# Shaping an antibody Fv to the surface of MerR

The binder covers a largely helical surface of the regulatory protein MerR from Ktedonobacter, where arginines and acidic side chains lie among a tyrosine and leucines. The binder is an antibody Fv, with residues numbered sequentially along each chain.

Target, possibly a single domain: MSMQEDEDFLTSEEARKRLNVSSRTLERYVRDGLLKKYRRRVGREVYYKQSEVEDLLRIHPVEDIEDR

Starting design: VH: QVQLQESGPGLVKPSETLSLTCTVSGGSISALLVRWGWIRQPPGKGLEWIGSINALRRTRYNPSLKSRVTISVDTSKNQFSLKMNSMTAADTAVYYCARLVYLTYEDDPGDEVLVAAYWGQGTLVTVSS VL: QSALTQPPSVSGAPGQRVAISCTGSSANIGAGEDVHWYQQLPRTAPKLLIYGNSNRASGVPDRFSGSQSGTSASLVITGLQPEDEADYFCQSWDDSLNAWVFGTGTKVTVL

A model of the two together, with the target as the first chain:
Amino acid sequence: MSMQEDEDFLTSEEARKRLNVSSRTLERYVRDGLLKKYRRRVGREVYYKQSEVEDLLRIHPVEDIEDR
Amino acid sequence: QVQLQESGPGLVKPSETLSLTCTVSGGSISALLVRWGWIRQPPGKGLEWIGSINALRRTRYNPSLKSRVTISVDTSKNQFSLKMNSMTAADTAVYYCARLVYLTYEDDPGDEVLVAAYWGQGTLVTVSS
Amino acid sequence: QSALTQPPSVSGAPGQRVAISCTGSSANIGAGEDVHWYQQLPRTAPKLLIYGNSNRASGVPDRFSGSQSGTSASLVITGLQPEDEADYFCQSWDDSLNAWVFGTGTKVTVL
Repeated sequence: MSMQEDEDFLTSEEARKRLNVSSRTLERYVRDGLLKKYRRRVGREVYYKQSEVEDLLRIHPVEDIEDR
Repeated sequence: QVQLQESGPGLVKPSETLSLTCTVSGGSISALLVRWGWIRQPPGKGLEWIGSINALRRTRYNPSLKSRVTISVDTSKNQFSLKMNSMTAADTAVYYCARLVYLTYEDDPGDEVLVAAYWGQGTLVTVSS
Repeated sequence: QSALTQPPSVSGAPGQRVAISCTGSSANIGAGEDVHWYQQLPRTAPKLLIYGNSNRASGVPDRFSGSQSGTSASLVITGLQPEDEADYFCQSWDDSLNAWVFGTGTKVTVL
């Protein structure tokens, strides 16, 4: 039995589909500090933590800008 | 009806640390897809983004200021704060806190962009001996 | 010095059209970064007008419109009204500064 902690990770395509956002919105989420990009020790492929993605999907009050 | 109010000293001596607090009312600071930001405006000049934080304490800082800025959140008080070290006269400005939200594009709901949708009234901070 | 440059001022009579340019570079608008516009009435905080180049924020009249081409953006106010007298700032993301950048600001005067 492994004593190492395992984490579920998503590819960029999986994260985009899960969040239902465009590629550039996913990049904006990283740029804006909502998500982090992860890589294996060797390789250039980018992953996202599933727990971080799921946190963004929790039901929240609807945002609307009112100019009053 | 989210409202934001800055509080803190209006006068800071050179080389000292600025400490400002933004109190949020009419909404929860714990919303995860929202970021809480600080933006400043030197008198008679343009705007400069300082940085932002979310409810999970993930920060983003303007790289030009990062070495002397700390933004923090206190969920129990529904507040977030700015500390800026080593103040100089060039740091004299009106400091705004802001609620940063994602807005969708009308033609493509999968496209979103973070914007400063709600602003505090601003507080003037003067750096002078 | 500023990543986004705007004319210092423009003016027009009531009912006229004014346009405000926002000139950037290949590091921001020219890299495909969208432009947002803020209105700042005297002695008040900025208010979002336009986001994503051309989308009006909720409650913003349709006499305000935005566009982007190449490394520049433009805010147009048609049917100019006295309450439009304010400072206007463009804003984008800059890839080389790794930061939000704001334009130098334009004062609109209603004659």

Every structure and ranking here comes from computer prediction rather than experiment. Each trial mutates the current lead, at first the starting design, and is compared with it.

## Trial 1: heavy-chain R99I

Q: Heavy-chain R99, in CDR-H3, forms a salt bridge with target E63. What happens with an uncharged isoleucine there?

A: The ranking hardly moves, and the lead is unchanged. Isoleucine finds no lasting partner on the target, so the bridge seems dispensable.

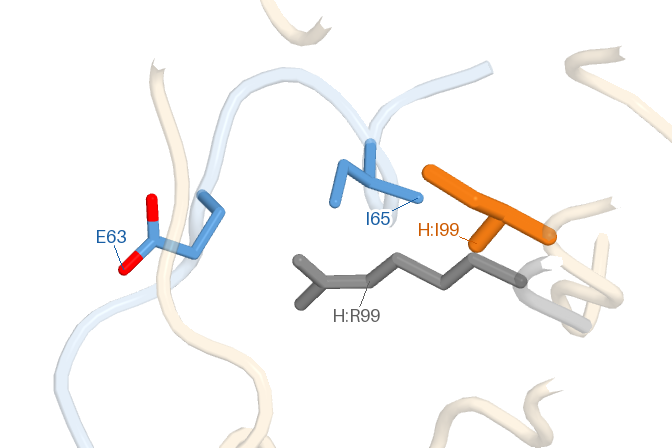
Heavy-chain R99I beside target E63 and I65, with the old side chain gray, the new one orange and target residues blue. In every panel, a dashed line is a polar contact in that particular model; the text goes by what most predictions agree on, which may be fewer bonds.

## Trial 2: heavy-chain L114F

Q: Heavy-chain L114, in CDR-H3, rests against target D32. How does a larger, aromatic side chain fare?

A: The variant ranks far lower and is dropped. No reliable binding arrangement is predicted. Leucine may fit this spot too closely for a rigid ring to replace it.

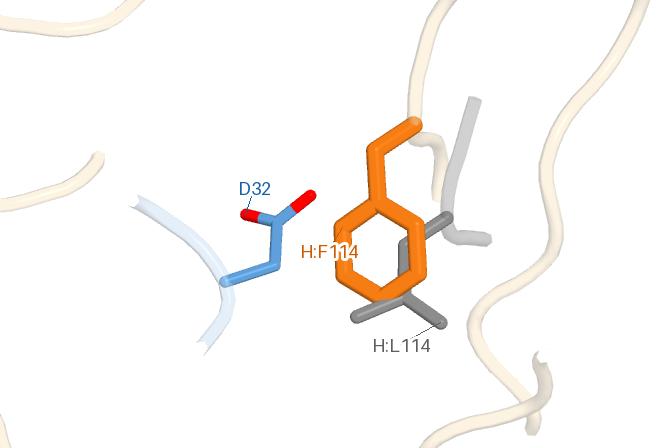
Heavy-chain L114F next to target D32.

## Trial 3: heavy-chain Y102E

Q: Heavy-chain Y102, in CDR-H3, lies against target Y29, D32 and L34 and hydrogen-bonds to that aspartate. What does glutamate do in its place?

A: It ranks far lower, so tyrosine stays. The prediction cannot place the binder with confidence. Glutamate probably fails to replace the ring's broad surface and brings negative charge close to target D32.

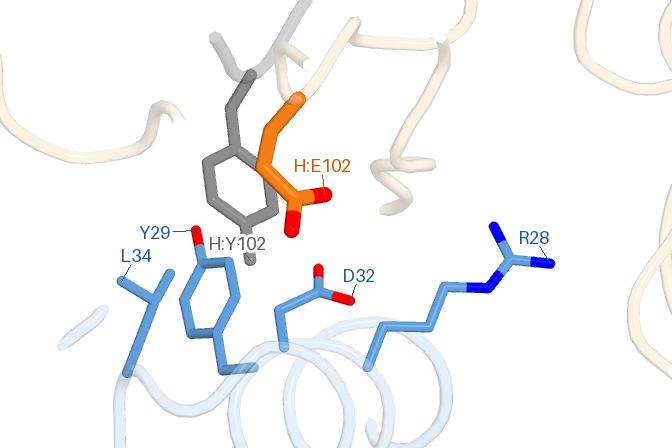
Heavy-chain Y102E with target R28, Y29, D32 and L34.

## Trial 4: heavy-chain L32S and light-chain E33W

Q: Heavy-chain L32, in CDR-H1, contacts target D55 and H60, while light-chain E33, in CDR-L1, makes a salt bridge with target R31. What follows from shrinking the first and making the second aromatic?

A: The pair falls far below the current lead and is discarded. There is no trustworthy model of the complex. Lost hydrophobic surface, the lost charge pair or tryptophan's bulk could each be responsible.

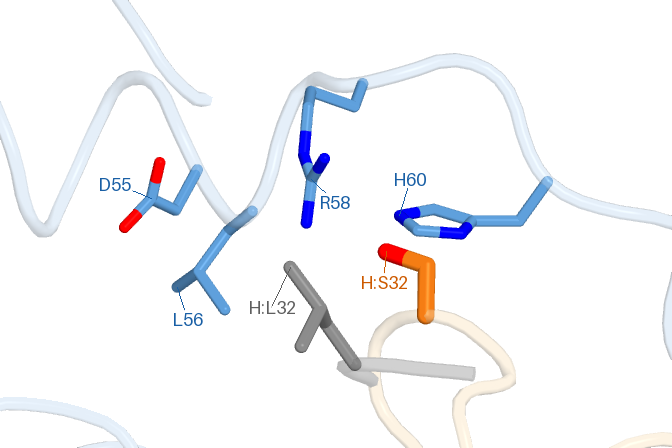
Heavy-chain L32S, laid onto the earlier design's pose, with target D55, L56, R58 and H60.

## Trial 5: heavy-chain R60N

Q: Heavy-chain R60, in CDR-H2, hydrogen-bonds to the backbone of target R31 and leans on target D32 and G33. How does a shorter, neutral amide compare?

A: The two rank about level, and the lead keeps its arginine. Asparagine bonds to the backbone of target R31 and D32 and still touches the latter. Hydrogen bonding, rather than charge, appears to be the job here.

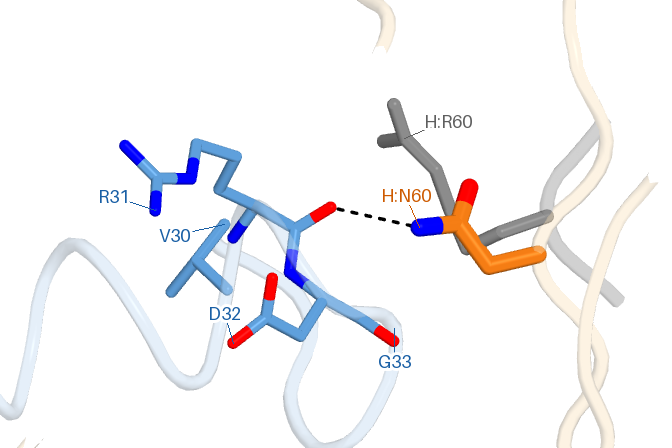
Heavy-chain R60N alongside target V30, R31, D32 and G33.

## Trial 6: heavy-chain R58Y and L114E

Q: Heavy-chain R58, in CDR-H2, forms a salt bridge with target E52 and a hydrogen bond to the backbone of target L34. Heavy-chain L114 sits against target D32. What do tyrosine and glutamate bring?

A: A far lower ranking, and neither is kept. The binder's placement becomes uncertain. Glutamate beside target D32 could be repelled, and trial 2 also suggests that the leucine is hard to replace, but the tyrosine may share the blame.

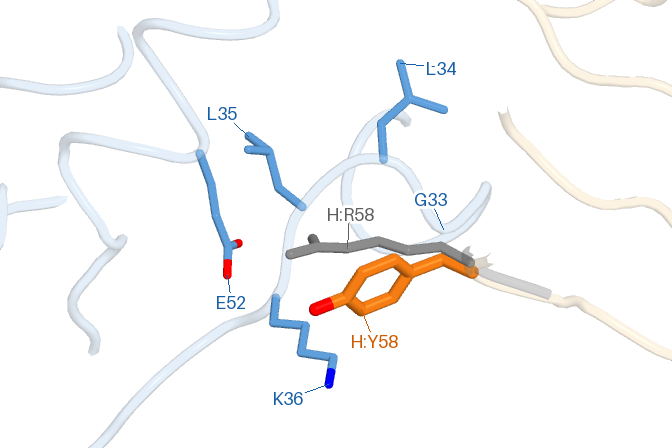
Heavy-chain R58Y, laid onto the earlier design's pose, near target G33, L34, K36 and E52.

## Trial 7: heavy-chain L33I and light-chain D34Q

Q: Heavy-chain L33, in CDR-H1, touches target Y29. Light-chain D34, in CDR-L1, forms salt bridges with target R24 and R28. How do a leucine isomer and a neutral amide perform together?

A: They rank lower and are set aside. Isoleucine still meets target Y29, but glutamine only grazes the arginines, and heavy-chain V113 loses touch with target R28. The missing negative charge is the likelier cause, though neither mutation is tested alone.

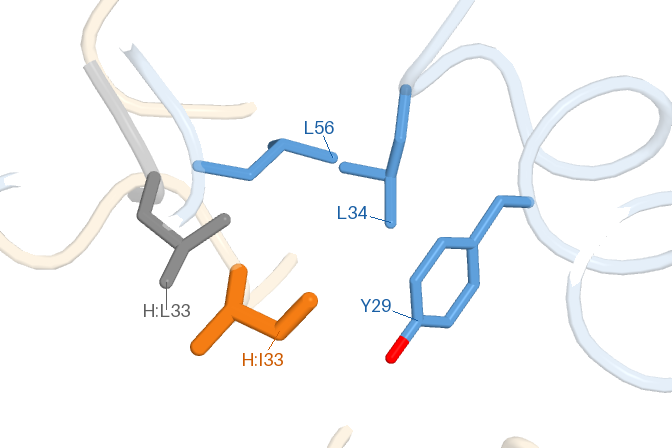
Heavy-chain L33I with target Y29, L34 and L56.

## Trial 8: heavy-chain Y118H

Q: Heavy-chain Y118, at the end of CDR-H3, hydrogen-bonds to the backbone of target D64. What changes with histidine's smaller ring?

A: The variant ranks much the same and is not adopted. Histidine makes no consistent contact, while heavy-chain L32 and L33 now reach target L56. Either the bond matters little or this new packing offsets its loss.

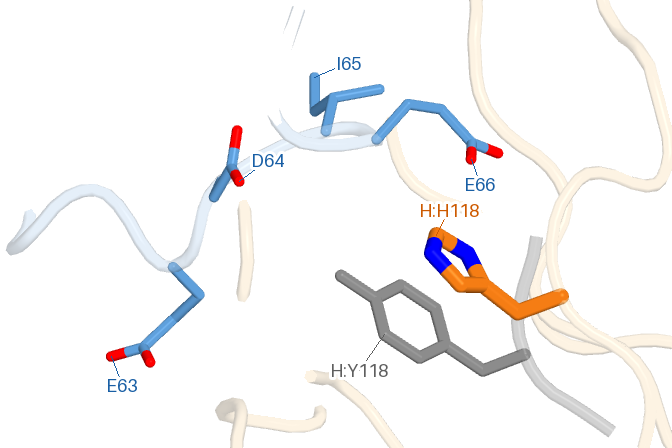
Heavy-chain Y118H near target E63, D64, I65 and E66.

## Trial 9: heavy-chain A31T and N54I

Q: Heavy-chain A31, in CDR-H1, just brushes target H60, as heavy-chain N54, in CDR-H2, does target G33. What comes of beta-branched side chains at both positions?

A: The result is roughly a tie, so the lead stands. Threonine skims target E63, and isoleucine settles against target L34. Heavy-chain R57 gains a salt bridge with target D55, while heavy-chain R58 stops packing against target E52. These changes may cancel out.

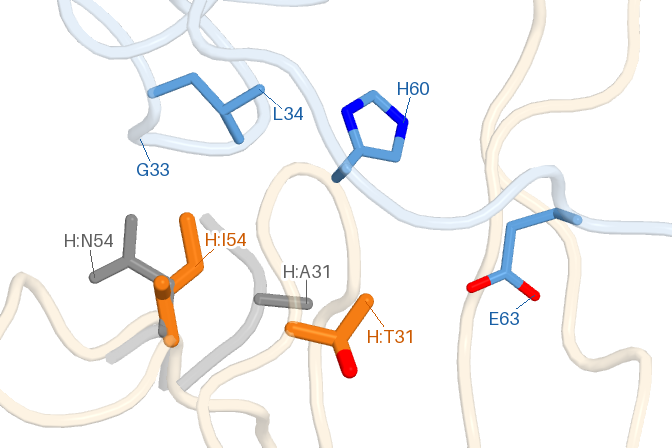
Heavy-chain A31T and N54I with target G33, L34, H60 and E63.

## Trial 10: heavy-chain Y105F

Q: Heavy-chain Y105, in CDR-H3, lies along target R24 and hydrogen-bonds to target R28. What is the effect of removing its hydroxyl?

A: Phenylalanine ranks lower, and tyrosine is retained. The ring leaves target R24 and makes only slight contact with target R28. Heavy-chain L32 and L33 also lose their contacts with target D55 and Y29, respectively. The hydroxyl probably holds the ring in place against the arginines.

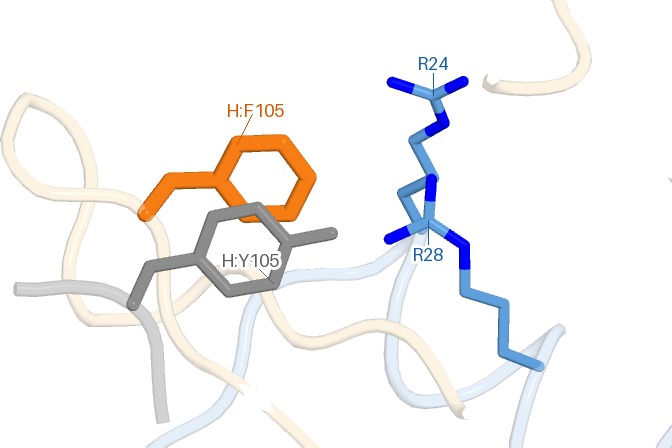
Heavy-chain Y105F beside target R24 and R28.

## Trial 11: light-chain G32N

Q: Light-chain G32, in CDR-L1, has only marginal contact with target R24. What does adding a polar side chain do?

A: It leaves the ranking about where it was, and glycine remains. Asparagine merely brushes target R24 and R28, suggesting room for a side chain but no firm bond for this one.

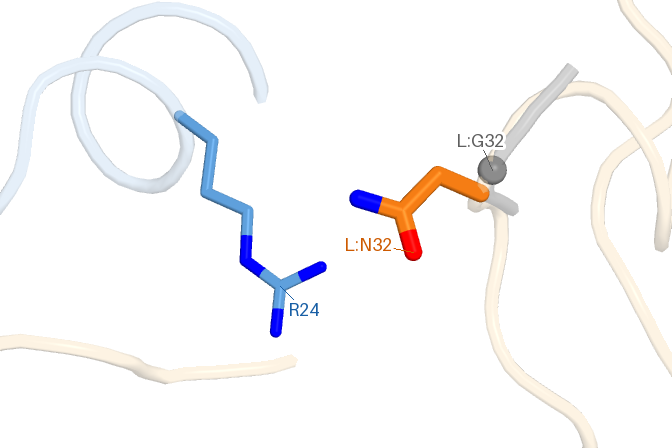
Light-chain G32N next to target R24.

## Trial 12: heavy-chain G110A

Q: Heavy-chain G110, in CDR-H3, hydrogen-bonds through its backbone to target S22 and T25. How does an added methyl group affect the design?

A: The variant ranks higher and becomes the current lead. Alanine preserves those bonds and nestles against target V21 and S22. Elsewhere, heavy-chain L33 gains contact with target L56 as heavy-chain L32 loosens from target D55. The methyl likely fills a small gap and may also steady the loop, since alanine is less flexible than glycine.

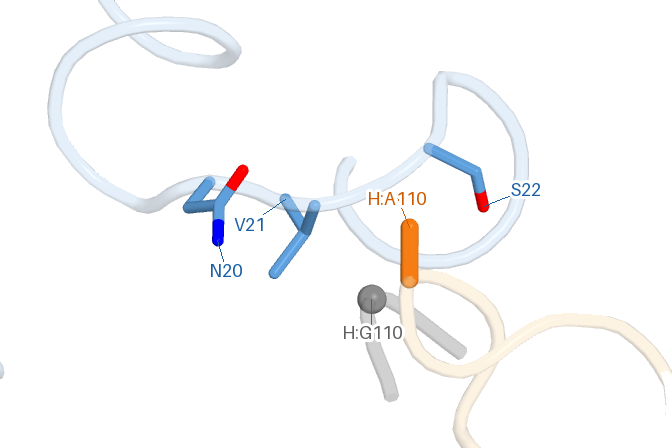
Heavy-chain G110A with target N20, V21 and S22.

## Trial 13: heavy-chain L32I and R58S

Q: In the current lead, heavy-chain L32 only grazes target D55, L56 and R58, and heavy-chain R58 is just as loosely placed near target G33, L34 and E52. What happens with isoleucine and serine there?

A: Together they rank higher, and both are carried forward. The binder sits differently on the target, with isoleucine against target L56 and H60 and serine lightly touching target G33. Heavy-chain L56 loses contact with target D55. A better hydrophobic fit or the removal of a long, little-used arginine could explain the gain, and the trial cannot separate them.

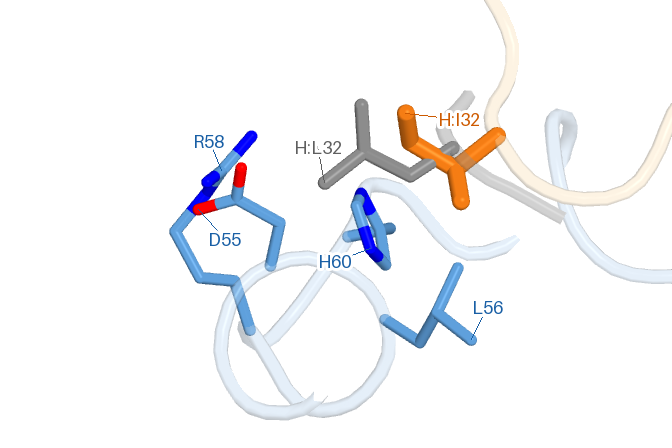
Heavy-chain L32I among target D55, L56, R58 and H60.

## Trial 14: heavy-chain L33T

Q: Heavy-chain L33 now rests on target L34. How does the smaller, partly polar threonine do?

A: It ranks higher still and joins the lead. Threonine touches both target L34 and L56. Heavy-chain R35 also meets target L34, heavy-chain A31 reaches target H60, and heavy-chain I32 trades that histidine for target D55. A shorter side chain may let CDR-H1 seat more closely while still offering the leucines a methyl group.

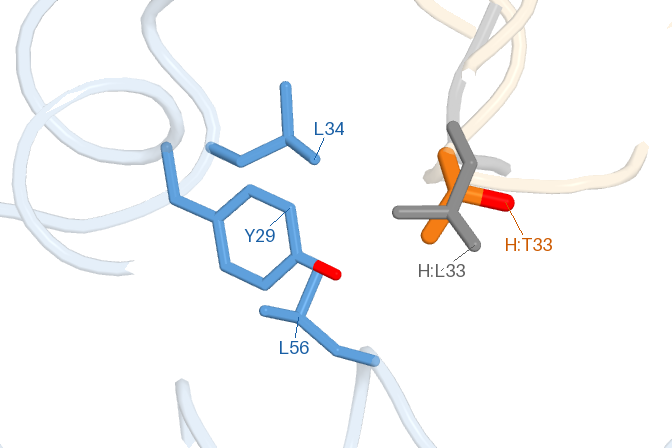
Heavy-chain L33T with target Y29, L34 and L56.

## Trial 15: heavy-chain D111G

Q: Heavy-chain D111, in CDR-H3, hydrogen-bonds to target S22 and forms a salt bridge with target R24. What results from removing its side chain?

A: The ranking drops far lower, and aspartate stays. Glycine hardly reaches target S22 and T25. Heavy-chain Y105 stops packing against target R24, and heavy-chain E112 against target Y29. The carboxylate seems to anchor this stretch of the loop, which glycine may loosen further.

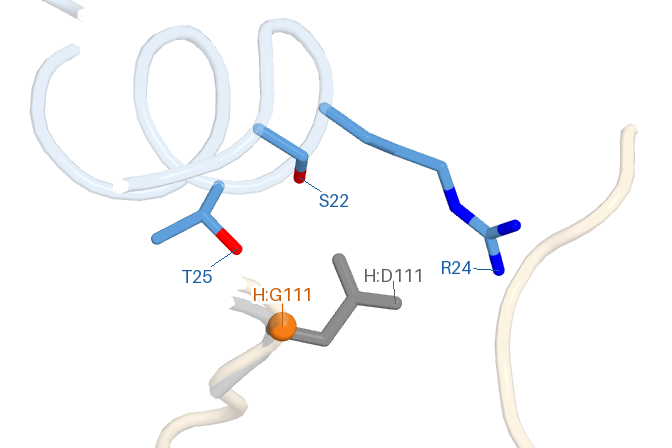
Heavy-chain D111G near target S22, R24 and T25.

## The resulting design

The best design comes from trial 14 and carries heavy-chain L32I, L33T, R58S and G110A. It ranks far higher than the start, and its interface is predicted with confidence.

Final design: VH: QVQLQESGPGLVKPSETLSLTCTVSGGSISAITVRWGWIRQPPGKGLEWIGSINALRSTRYNPSLKSRVTISVDTSKNQFSLKMNSMTAADTAVYYCARLVYLTYEDDPADEVLVAAYWGQGTLVTVSS VL: QSALTQPPSVSGAPGQRVAISCTGSSANIGAGEDVHWYQQLPRTAPKLLIYGNSNRASGVPDRFSGSQSGTSASLVITGLQPEDEADYFCQSWDDSLNAWVFGTGTKVTVL

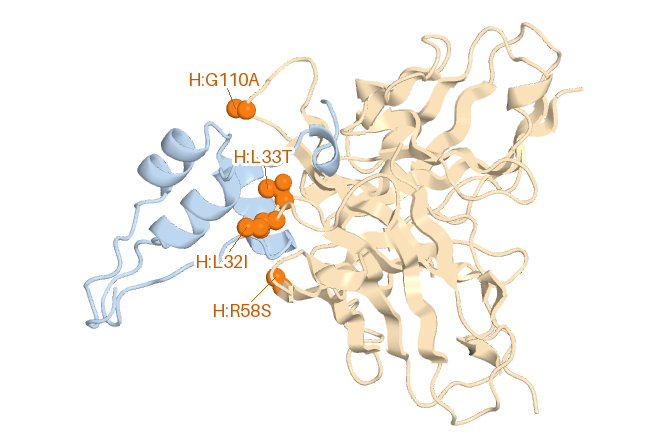
The whole final complex, with the target pale blue, the binder pale orange and side chains that differ from the start as orange spheres.

## What this target wants from a binder

The predictions favor acidic side chains facing the target's arginines. Heavy-chain D111 pairs with target R24, helped by the hydroxyl-bearing ring of heavy-chain Y105 at target R24 and R28. Light-chain D34 meets the same arginines and light-chain E33 meets target R31, though both are tested only in paired mutations.

Around target Y29, D32 and L34, the predictions favor tyrosine at heavy-chain 102 and leucine at heavy-chain 114. Compact side chains suit the nearby nonpolar surfaces: alanine at heavy-chain 110 against target V21, and threonine at heavy-chain 33 against target L34 and L56. Isoleucine at heavy-chain 32 and serine at heavy-chain 58 are favored as a pair. Heavy-chain 60, 99 and 118 and light-chain 32 appear more forgiving.

The changes to avoid, by these predictions, are removing charge or hydrogen bonds opposite target R24 and R28, placing glutamate beside target D32, and putting a bulky ring at heavy-chain 114.